# Substitutions in a nanobody against a Verrucomicrobiota xanthine dehydrogenase

The starting design was a 115-residue nanobody modelled against xanthine dehydrogenase from Verrucomicrobiota (possibly a single domain of it), with all three CDRs and part of the framework touching the target. All structures and binding effects here were computed, not measured in a lab.

Target sequence: MASDFISDFQEARASGQPYVVVTVVQTQGSVPRHPGAKMIVFRDGSISGTVGGGKFESLVIGEAKERLKDGQNLLKKYPLREGETESFGAICGGEVTLWFEPHKRAPVLLLVGAGHCAQAIAQLAAVCGFHVTVVDDRKEWTEACPGVHRRVTEQSPQTVIRSQHWSGEDAIVLVSRNFMIDRDALEEAIKIRDVGYLGMIGSRKKVLQVYDELKVQGVRKEQLDRVYAPIGLDIGSDTPAEIAVSVMAEILQVLRKAKGAHLKISS

Starting binder: QVQLQESGGGLVQPGGSLRLSCAASGSLFGFLPVGWYRQPPGKQREWVATIFTDGDTKYADSVKGRFAISRDNAKNTVYLQMNDLKPEDTAVYYCNAFNVLRDSWGQGTQVTVSS

Here is the predicted structure of the unmutated complex.
């Protein structure tokens, strides 16, 4: 017996990859699997579970890949033909109805740093529906972060940044205990094309110093132009909690492509 | 769930070589970077090497030039080739498959370098 579906589904969710759950929902005649059988299909065509094997399964994998592109659910019937399934005593002339359900993971917010501002940001980000991961080698500080889904103390920020397939719904936030950690993380993070938001804490003076150092090392201006630094909207924030509101508002504005203007109307 | 099993540890003389294997189950192995870590007797676990999904590799300074990490995605396996072994390389070696959302650790394999 292979692994059960629940374990495979949890692993798929944790992978950071999009996937499609394919379910046998109805059958007629001789078929290789009963209703309720499931398969998970990933972007590269790899699978967990099965819906019957053979050429039939290859056709289903192809359909699932199309559902990853358009994000749409699909209910589709398949007539079974000779040679299209594994040999279980199955007979040509059966029919299988499949439900295709594409899944996205929750958006990820990566915090580099676990200080007071990071802790406030983590809490608010979790309320906003982000999967929050914090990276700081000081275990006690990461344990103090409220609302965090994952705490990383044994990998460097650069390694964690490189470990993820990022999307335009994700955010990277550099708010560590010193700007050298943030600079080194930024050098790695600016190589990522697809992350939706990249921001770094610091005074204007420190941000410019970091940018100058990175340019000496060959980083191009256009790579830096996408960075939101100093991080956050200018709302007069002062406390860590207020800074977190400023940061999260900027992240949401950027990810949603919003103007950030007042909604008030004229009388 | 990715399940990991290390193998290839053992006793070797200084200057010798060993190749560790980290075999994985599950369809998601090719989507994850893999790291090797080691825990010397009485010490905290320390990083050794990482191979990323694009094939790029990074090494701790203490093993650079002596160890080589590689992966075979068709076999769901990552290898650590260890050459010119020294007594200070004695440790339990663990593999770890990880991303921002999760990690999985193997149970470890003992490497002992002694005359």
């Amino acid at each position: 017996m292979a692994s059960d579906f629940i374990s495979d589904f949890q692993e798929a969710r944790a992978s950071g990859q999009p996937y499609v759950v394919v379910t046998v929902v109805q059958t007629q005649g001789s078929v290789p699997r009963h209703p309720g059988a499931k398969m998970i299909v990933f972007r590269d065509g790899s699978i967990s579970g099965t819906v019957g094997g053979g050429k039939f399964e290859s056709l289903v994998i192809g359909e699932a890949k199309e559902r990853l592109k358009d994000g749409q659910n699909l209910l589709k019937k398949y007539p079974l033909r000779e040679g299209e399934t594994e040999s279980f005593g199955a007979i040509c002339g059966g029919e299988v109805t499949l439900w295709f359900e594409p899944h996205k993971r929750a958006p990820v917010l990566l915090l580099v740093g676990a200080g007071h501002c990071a802790q406030a940001i983590a809490q608010l980000a979790a309320v906003c529906g982000f999967h929050v991961t914090v990276v700081d080698d000081r275990k006690e500080w990461t344990e103090a972060c409220p609302g965090v889904h994952r705490r990383v103390t044994e990998q460097s920020p650069q390694t964690v940044i490189r470990s993820q397939h990022w999307s335009g719904e994700d955010a990277i936030v550099l708010v560590s205990r010193n700007f050298m950690i943030d600079r080194d993380a930024l050098e790695e993070a600016i190589k990522i094309r697809d992350v939706g938001y990249l921001g770094m804490i610091g005074s204007r003076k420190k941000v410019l110093q970091v940018y100058d150092e990175l340019k000496v090392q060959g980083v191009r201006k256009e790579q830096l132009d996408r960075v939101y630094a100093p991080i956050g909207l200018d709302i007069g924030s002062d406390t860590p909690a207020e800074i977190a509101v400023s940061v999260m508002a900027e992240i949401l504005q950027v990810l949603r492509k919003a103007k950030g203007a007042h909604l008030k109307i004229s009388s | 769930q990715v399940q990991l099993q290390e193998s290839g540890g053992g006793l070797v003389q200084p200057g010798g070589s060993l190749r560790l294997s980290c075999a994985a189950s599950g369809s998601l192995f090719g989507f994850l970077p893999v790291g090797w870590y080691r825990q010397p007797p009485g010490k905290q676990r320390e990083w050794v090497a990482t191979i990323f999904t694009d094939g790029d590799t990074k090494y701790a300074d203490s093993v650079k030039g002596r160890f080589a990490i590689s992966r075979d995605n068709a076999k769901n396996t990552v290898y650590l080739q260890m050459n010119d072994l020294k007594p200070e390389d004695t440790a339990v070696y663990y593999c770890n498959a990880f991303n921002v959302l999760r990690d999985s650790w193997g149970q470890g394999t003992q490497v002992t370098v002694s005359s």

Numbering is sequential along each chain and follows no antibody scheme. In CDR1, Leu28 and Phe31 lay against target Phe42 and its surroundings, while CDR2 gathered around target Arg162. In CDR3, Val100 and Leu101 met largely nonpolar surface, and Asp103 paired with target Arg150. Framework residues reached target Glu154 and Gln155.

Each variant was compared with the template, meaning the best design up to that point.

## 1. Val100Leu

Binder Val100 packed against target Thr133, Val160, Gln164 and Trp166, with backbone hydrogen bonds to Thr133 and Ser163. Given Val100Leu, the model expected diminished binding, and the template stayed as it was.

No reliable pose emerged. Leucine is longer than valine and branches farther from the backbone, so it may have fitted the pocket poorly.

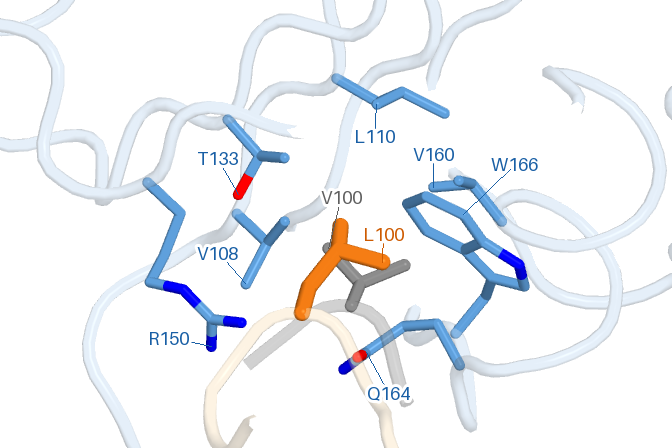
Val100Leu, with the old side chain in gray, the new one in orange, and target residues including Thr133, Val160, Gln164 and Trp166 in blue. Each close-up shows one of several predicted models, with close polar atoms joined by dashes; the text counts only contacts that most of the models share.

## 2. Phe52Leu

In CDR2, Phe52 rested on target Thr159 and Arg162. When introduced into this binder, Phe52Leu was predicted to impair binding severely, and it was dropped.

The model could not place the variant with confidence. A flat ring can lie along an arginine side chain, and leucine probably could not supply the same surface.

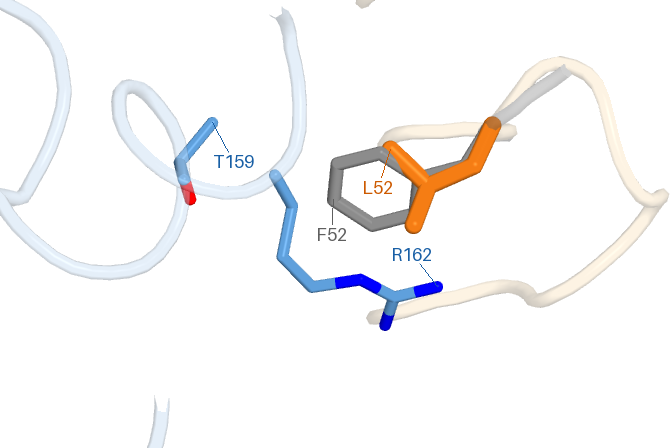
Phe52Leu laid onto the template's pose, beside target Thr159 and Arg162.

## 3. Phe52Tyr

Phe52Tyr added a hydroxyl to the same binder ring that contacted target Thr159 and Arg162. With it, the modelled binder appeared to bind far less tightly, so phenylalanine stayed.

Again there was no dependable pose. Aromatic character alone was apparently not enough, perhaps because the hydroxyl lacked room or a hydrogen-bonding partner.

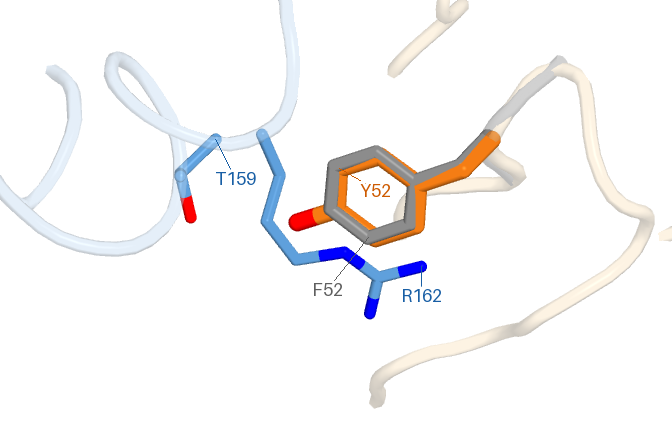
Phe52Tyr laid onto the template's pose, beside target Thr159 and Arg162.

## 4. Pro33Gln

Pro33 in CDR1 sat against target Ser163. The prediction flagged Pro33Gln as a possible affinity loss, and it was not kept.

The variant's placement was too uncertain to read contacts from. Proline is compact and restrains the backbone, and a long, flexible glutamine may have given up both advantages.

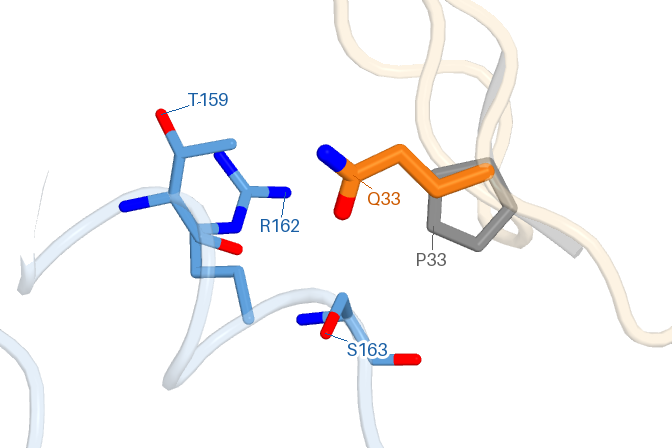
Pro33Gln laid onto the template's pose, with target Thr159, Arg162 and Ser163.

## 5. Asp54Gln

Asp54 in CDR2 formed a salt bridge with target Arg162. Given Asp54Gln, the model expected essentially unaltered binding, and the template did not change.

The pose shifted, and Gln54 leaned on target Arg43. Binder Phe52 left target Thr159 and Arg162, binder Trp47 picked up Thr159, and binder Pro33 moved from target Ser163 to Gln17. The new contacts may have roughly offset the lost ones.

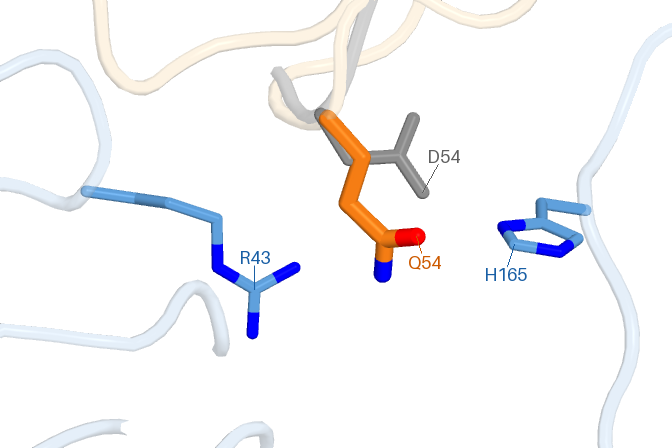
Asp54Gln with target Arg43 and His165, the template laid onto the variant's pose.

## 6. Gly30Arg

Gly30 in CDR1 had no consistent contact with the target. Introducing Gly30Arg was predicted to improve binding greatly, and this variant became the template.

Arg30 made a salt bridge with target Asp44 and a hydrogen bond to target Ser46. Binder Ser27 and Leu28 gained hydrogen bonds to target Glu11, and binder Tyr37 met target Glu154, although binder Asn99 lost its packing against target Ser163. The likely explanation was that a long, positive side chain reached an available carboxylate and helped settle the loop.

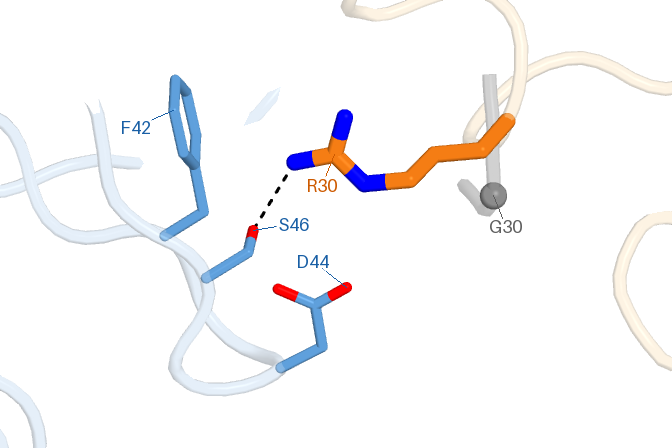
Gly30Arg with target Phe42, Asp44 and Ser46.

## 7. Asp54Ser

On the Arg30 template, Asp54Ser replaced the binder carboxylate that paired with target Arg162. With this substitution, the binder appeared in the model to bind less tightly, and aspartate was retained.

Ser54 only grazed target Arg43, and the pose shifted. Binder Ser27 and Leu28 lost their backbone hydrogen bonds to target Glu11, while new contacts included one from Ser27 to target Asp8. Serine may have been too short to compensate for the salt bridge as glutamine seemed to, though the two were tried on different templates.

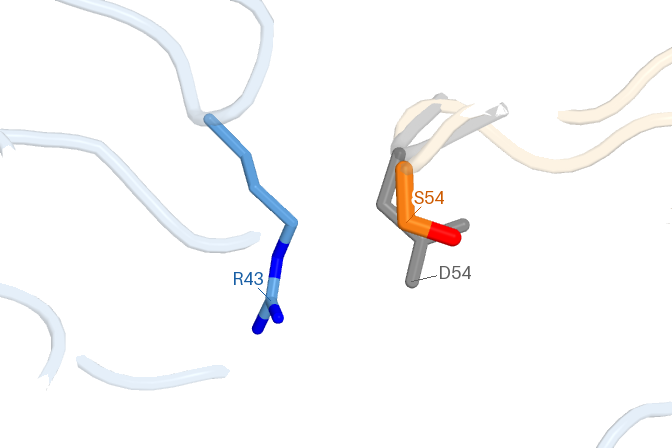
Asp54Ser with target Arg43, the template laid onto the variant's pose.

## 8. Leu101Ile

In the template, Leu101 of CDR3 packed against target Val108. Leu101Ile came up in the prediction as a possible affinity gain, and it was carried forward alongside Gly30Arg.

Ile101 kept that contact and added packing and a backbone hydrogen bond with target His131. Binder Val100 also reached target Leu110, while binder Asn99 lost a hydrogen bond to the backbone of target Ser15. Beta-branched residues favor an extended backbone, which plausibly suited lying along the target strand that carries His131.

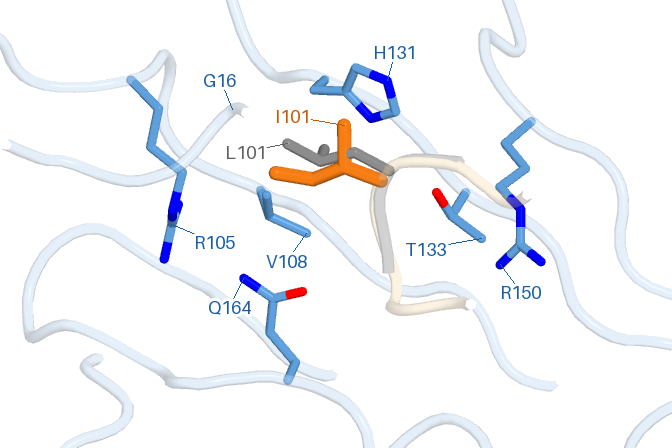
Leu101Ile among target residues including Val108, His131 and Thr133.

## 9. Asp103Leu

Binder Asp103 lay against target Arg150 and formed a salt bridge with it. Given Asp103Leu, the model expected sharply diminished binding, so the template stood.

Leu103 found no lasting partner, and the pose shifted, breaking the salt bridge between binder Arg30 and target Asp44. A hydrophobic side chain probably suited this charged spot poorly, with effects that reached as far as CDR1.

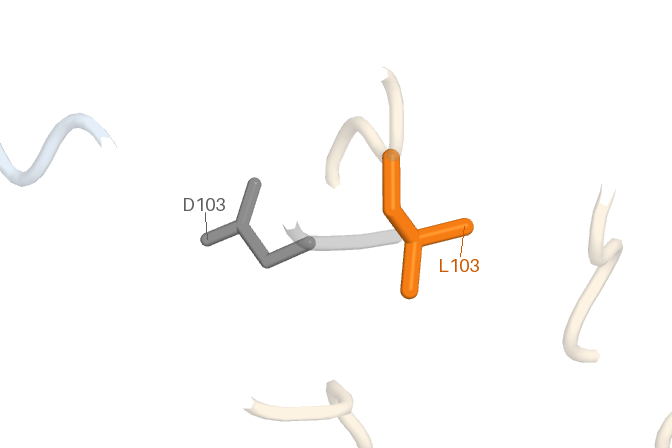
Asp103Leu, with the template laid onto the variant's pose.

## 10. Asp103Ser

Asp103Ser put a small, neutral, polar residue in place of the binder's salt-bridge partner for target Arg150. In this binder it was predicted to have little effect on binding, and it was not adopted.

Ser103 only brushed target Arg150. The salt bridge therefore seemed dispensable, and its loss alone could not explain the leucine result.

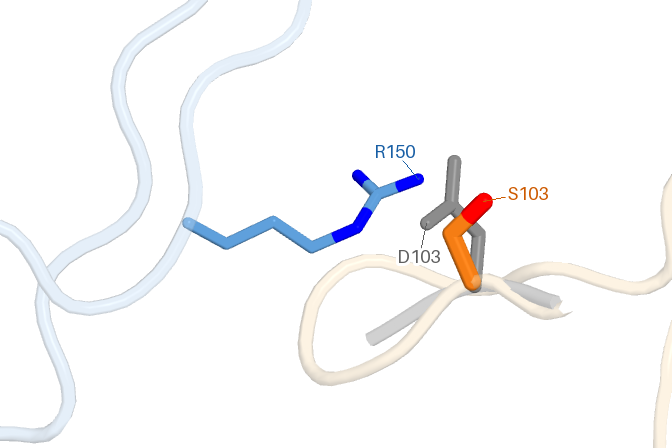
Asp103Ser with target Arg150.

## 11. Phe52Leu with Gly30Arg/Leu101Ile

Binder Phe52 still rested on target Thr159 and Arg162 in the Gly30Arg/Leu101Ile template. With Phe52Leu, the computed binding appeared far weaker, and the substitution was discarded.

As before, no trustworthy pose was found. The predicted gains in CDR1 and CDR3 apparently had not made the ring expendable.

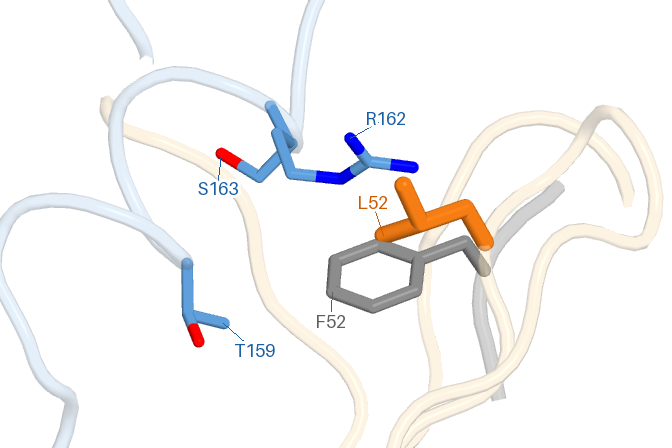
Phe52Leu with target Thr159, Arg162 and Ser163.

## 12. Ile101Glu

Binder Ile101 contacted target Val108 and His131, with a backbone hydrogen bond to the latter. The model flagged Ile101Glu for a possible large affinity loss, and isoleucine stayed.

The binder adopted a different pose, with Glu101 in only marginal contact with target His149 and Arg151. Burying a carboxylate against a valine is costly, which likely disfavored the original arrangement.

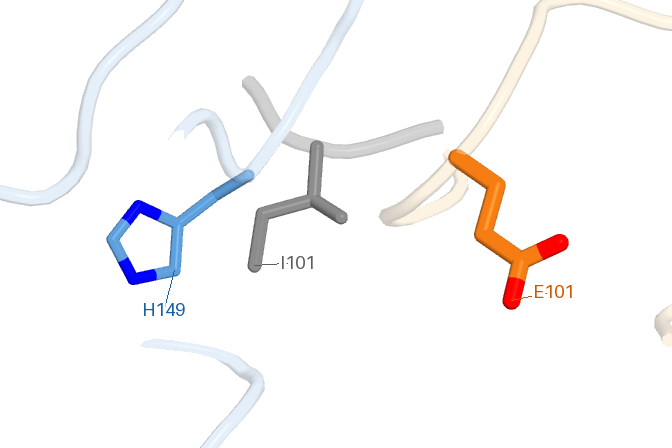
Ile101Glu with target His149, the template laid onto the variant's pose.

## 13. Lys58Arg

Lys58 in CDR2 held its positive charge close to that of target Arg162. Given Lys58Arg, binding was expected to be greatly diminished, and lysine was kept.

The model offered no reliable pose, so contacts could not explain the result. The charge was unchanged, but the bulkier guanidinium may have crowded target Arg162.

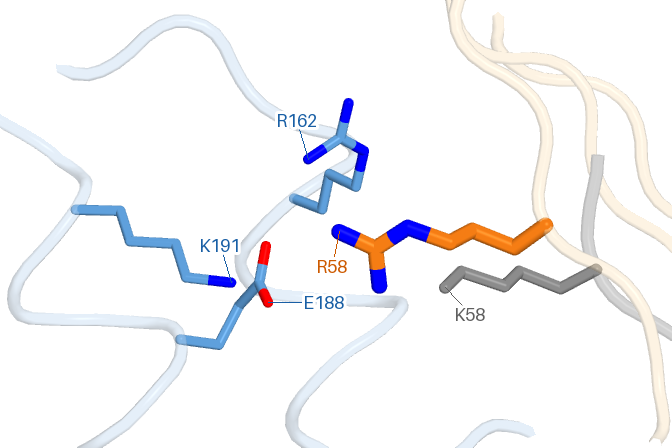
Lys58Arg with target Arg162, Glu188 and Lys191.

## 14. Asp103Gly

Asp103Gly removed the binder side chain that packed and paired with target Arg150. When introduced into the template, it was predicted to impair binding heavily, and it was left out.

Gly103 made no stable contact, and the pose shifted, taking binder Leu28 off target Ser15 and Phe42. Since serine had been tolerated, glycine may have made the loop too flexible or removed a useful polar group.

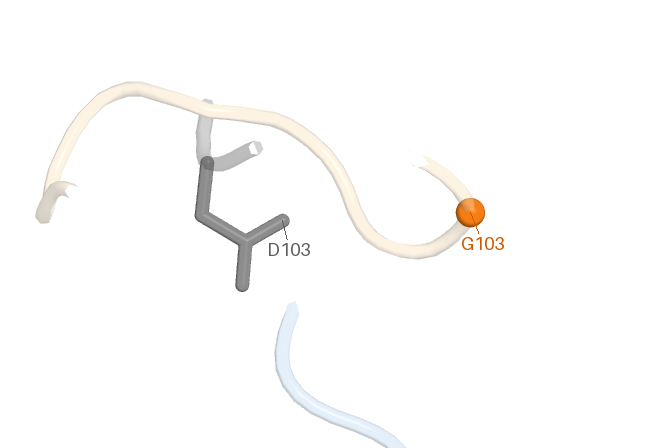
Asp103Gly, with the template laid onto the variant's pose.

## The resulting design and what the target wanted

The best design was Gly30Arg/Leu101Ile. It was predicted to bind far better than the start, although confidence in its modelled interface was only moderate.

Final binder: QVQLQESGGGLVQPGGSLRLSCAASGSLFRFLPVGWYRQPPGKQREWVATIFTDGDTKYADSVKGRFAISRDNAKNTVYLQMNDLKPEDTAVYYCNAFNVIRDSWGQGTQVTVSS

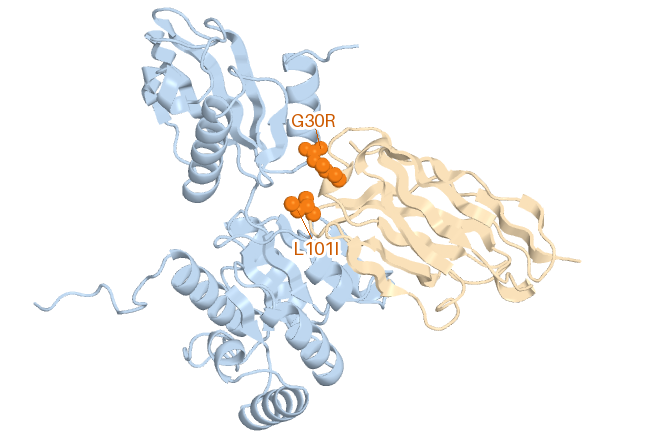
The whole Gly30Arg/Leu101Ile complex, with the target in pale blue, the binder in pale orange and the substituted side chains as orange spheres.

In CDR1, the predictions favored arginine at position 30, reaching target Asp44 and Ser46, and proline over glutamine at 33. In CDR3, they favored beta-branched hydrophobic residues: Val100 in the pocket by target Val160 and Trp166, and Ile101 against target Val108 and His131. Binder position 103 accepted a small polar side chain, either aspartate or serine, beside target Arg150. In CDR2, they favored Phe52 against target Thr159 and Arg162, with aspartate at 54, where glutamine had been comparable on the starting design.

The binder changes the predictions argued against were leucine or tyrosine at 52, serine at 54, arginine at 58, the longer leucine at 100, a negative charge at 101, and leucine or glycine at 103. Even conservative swaps moved predicted binding in both directions, so side-chain shape deserved as much attention as chemical class.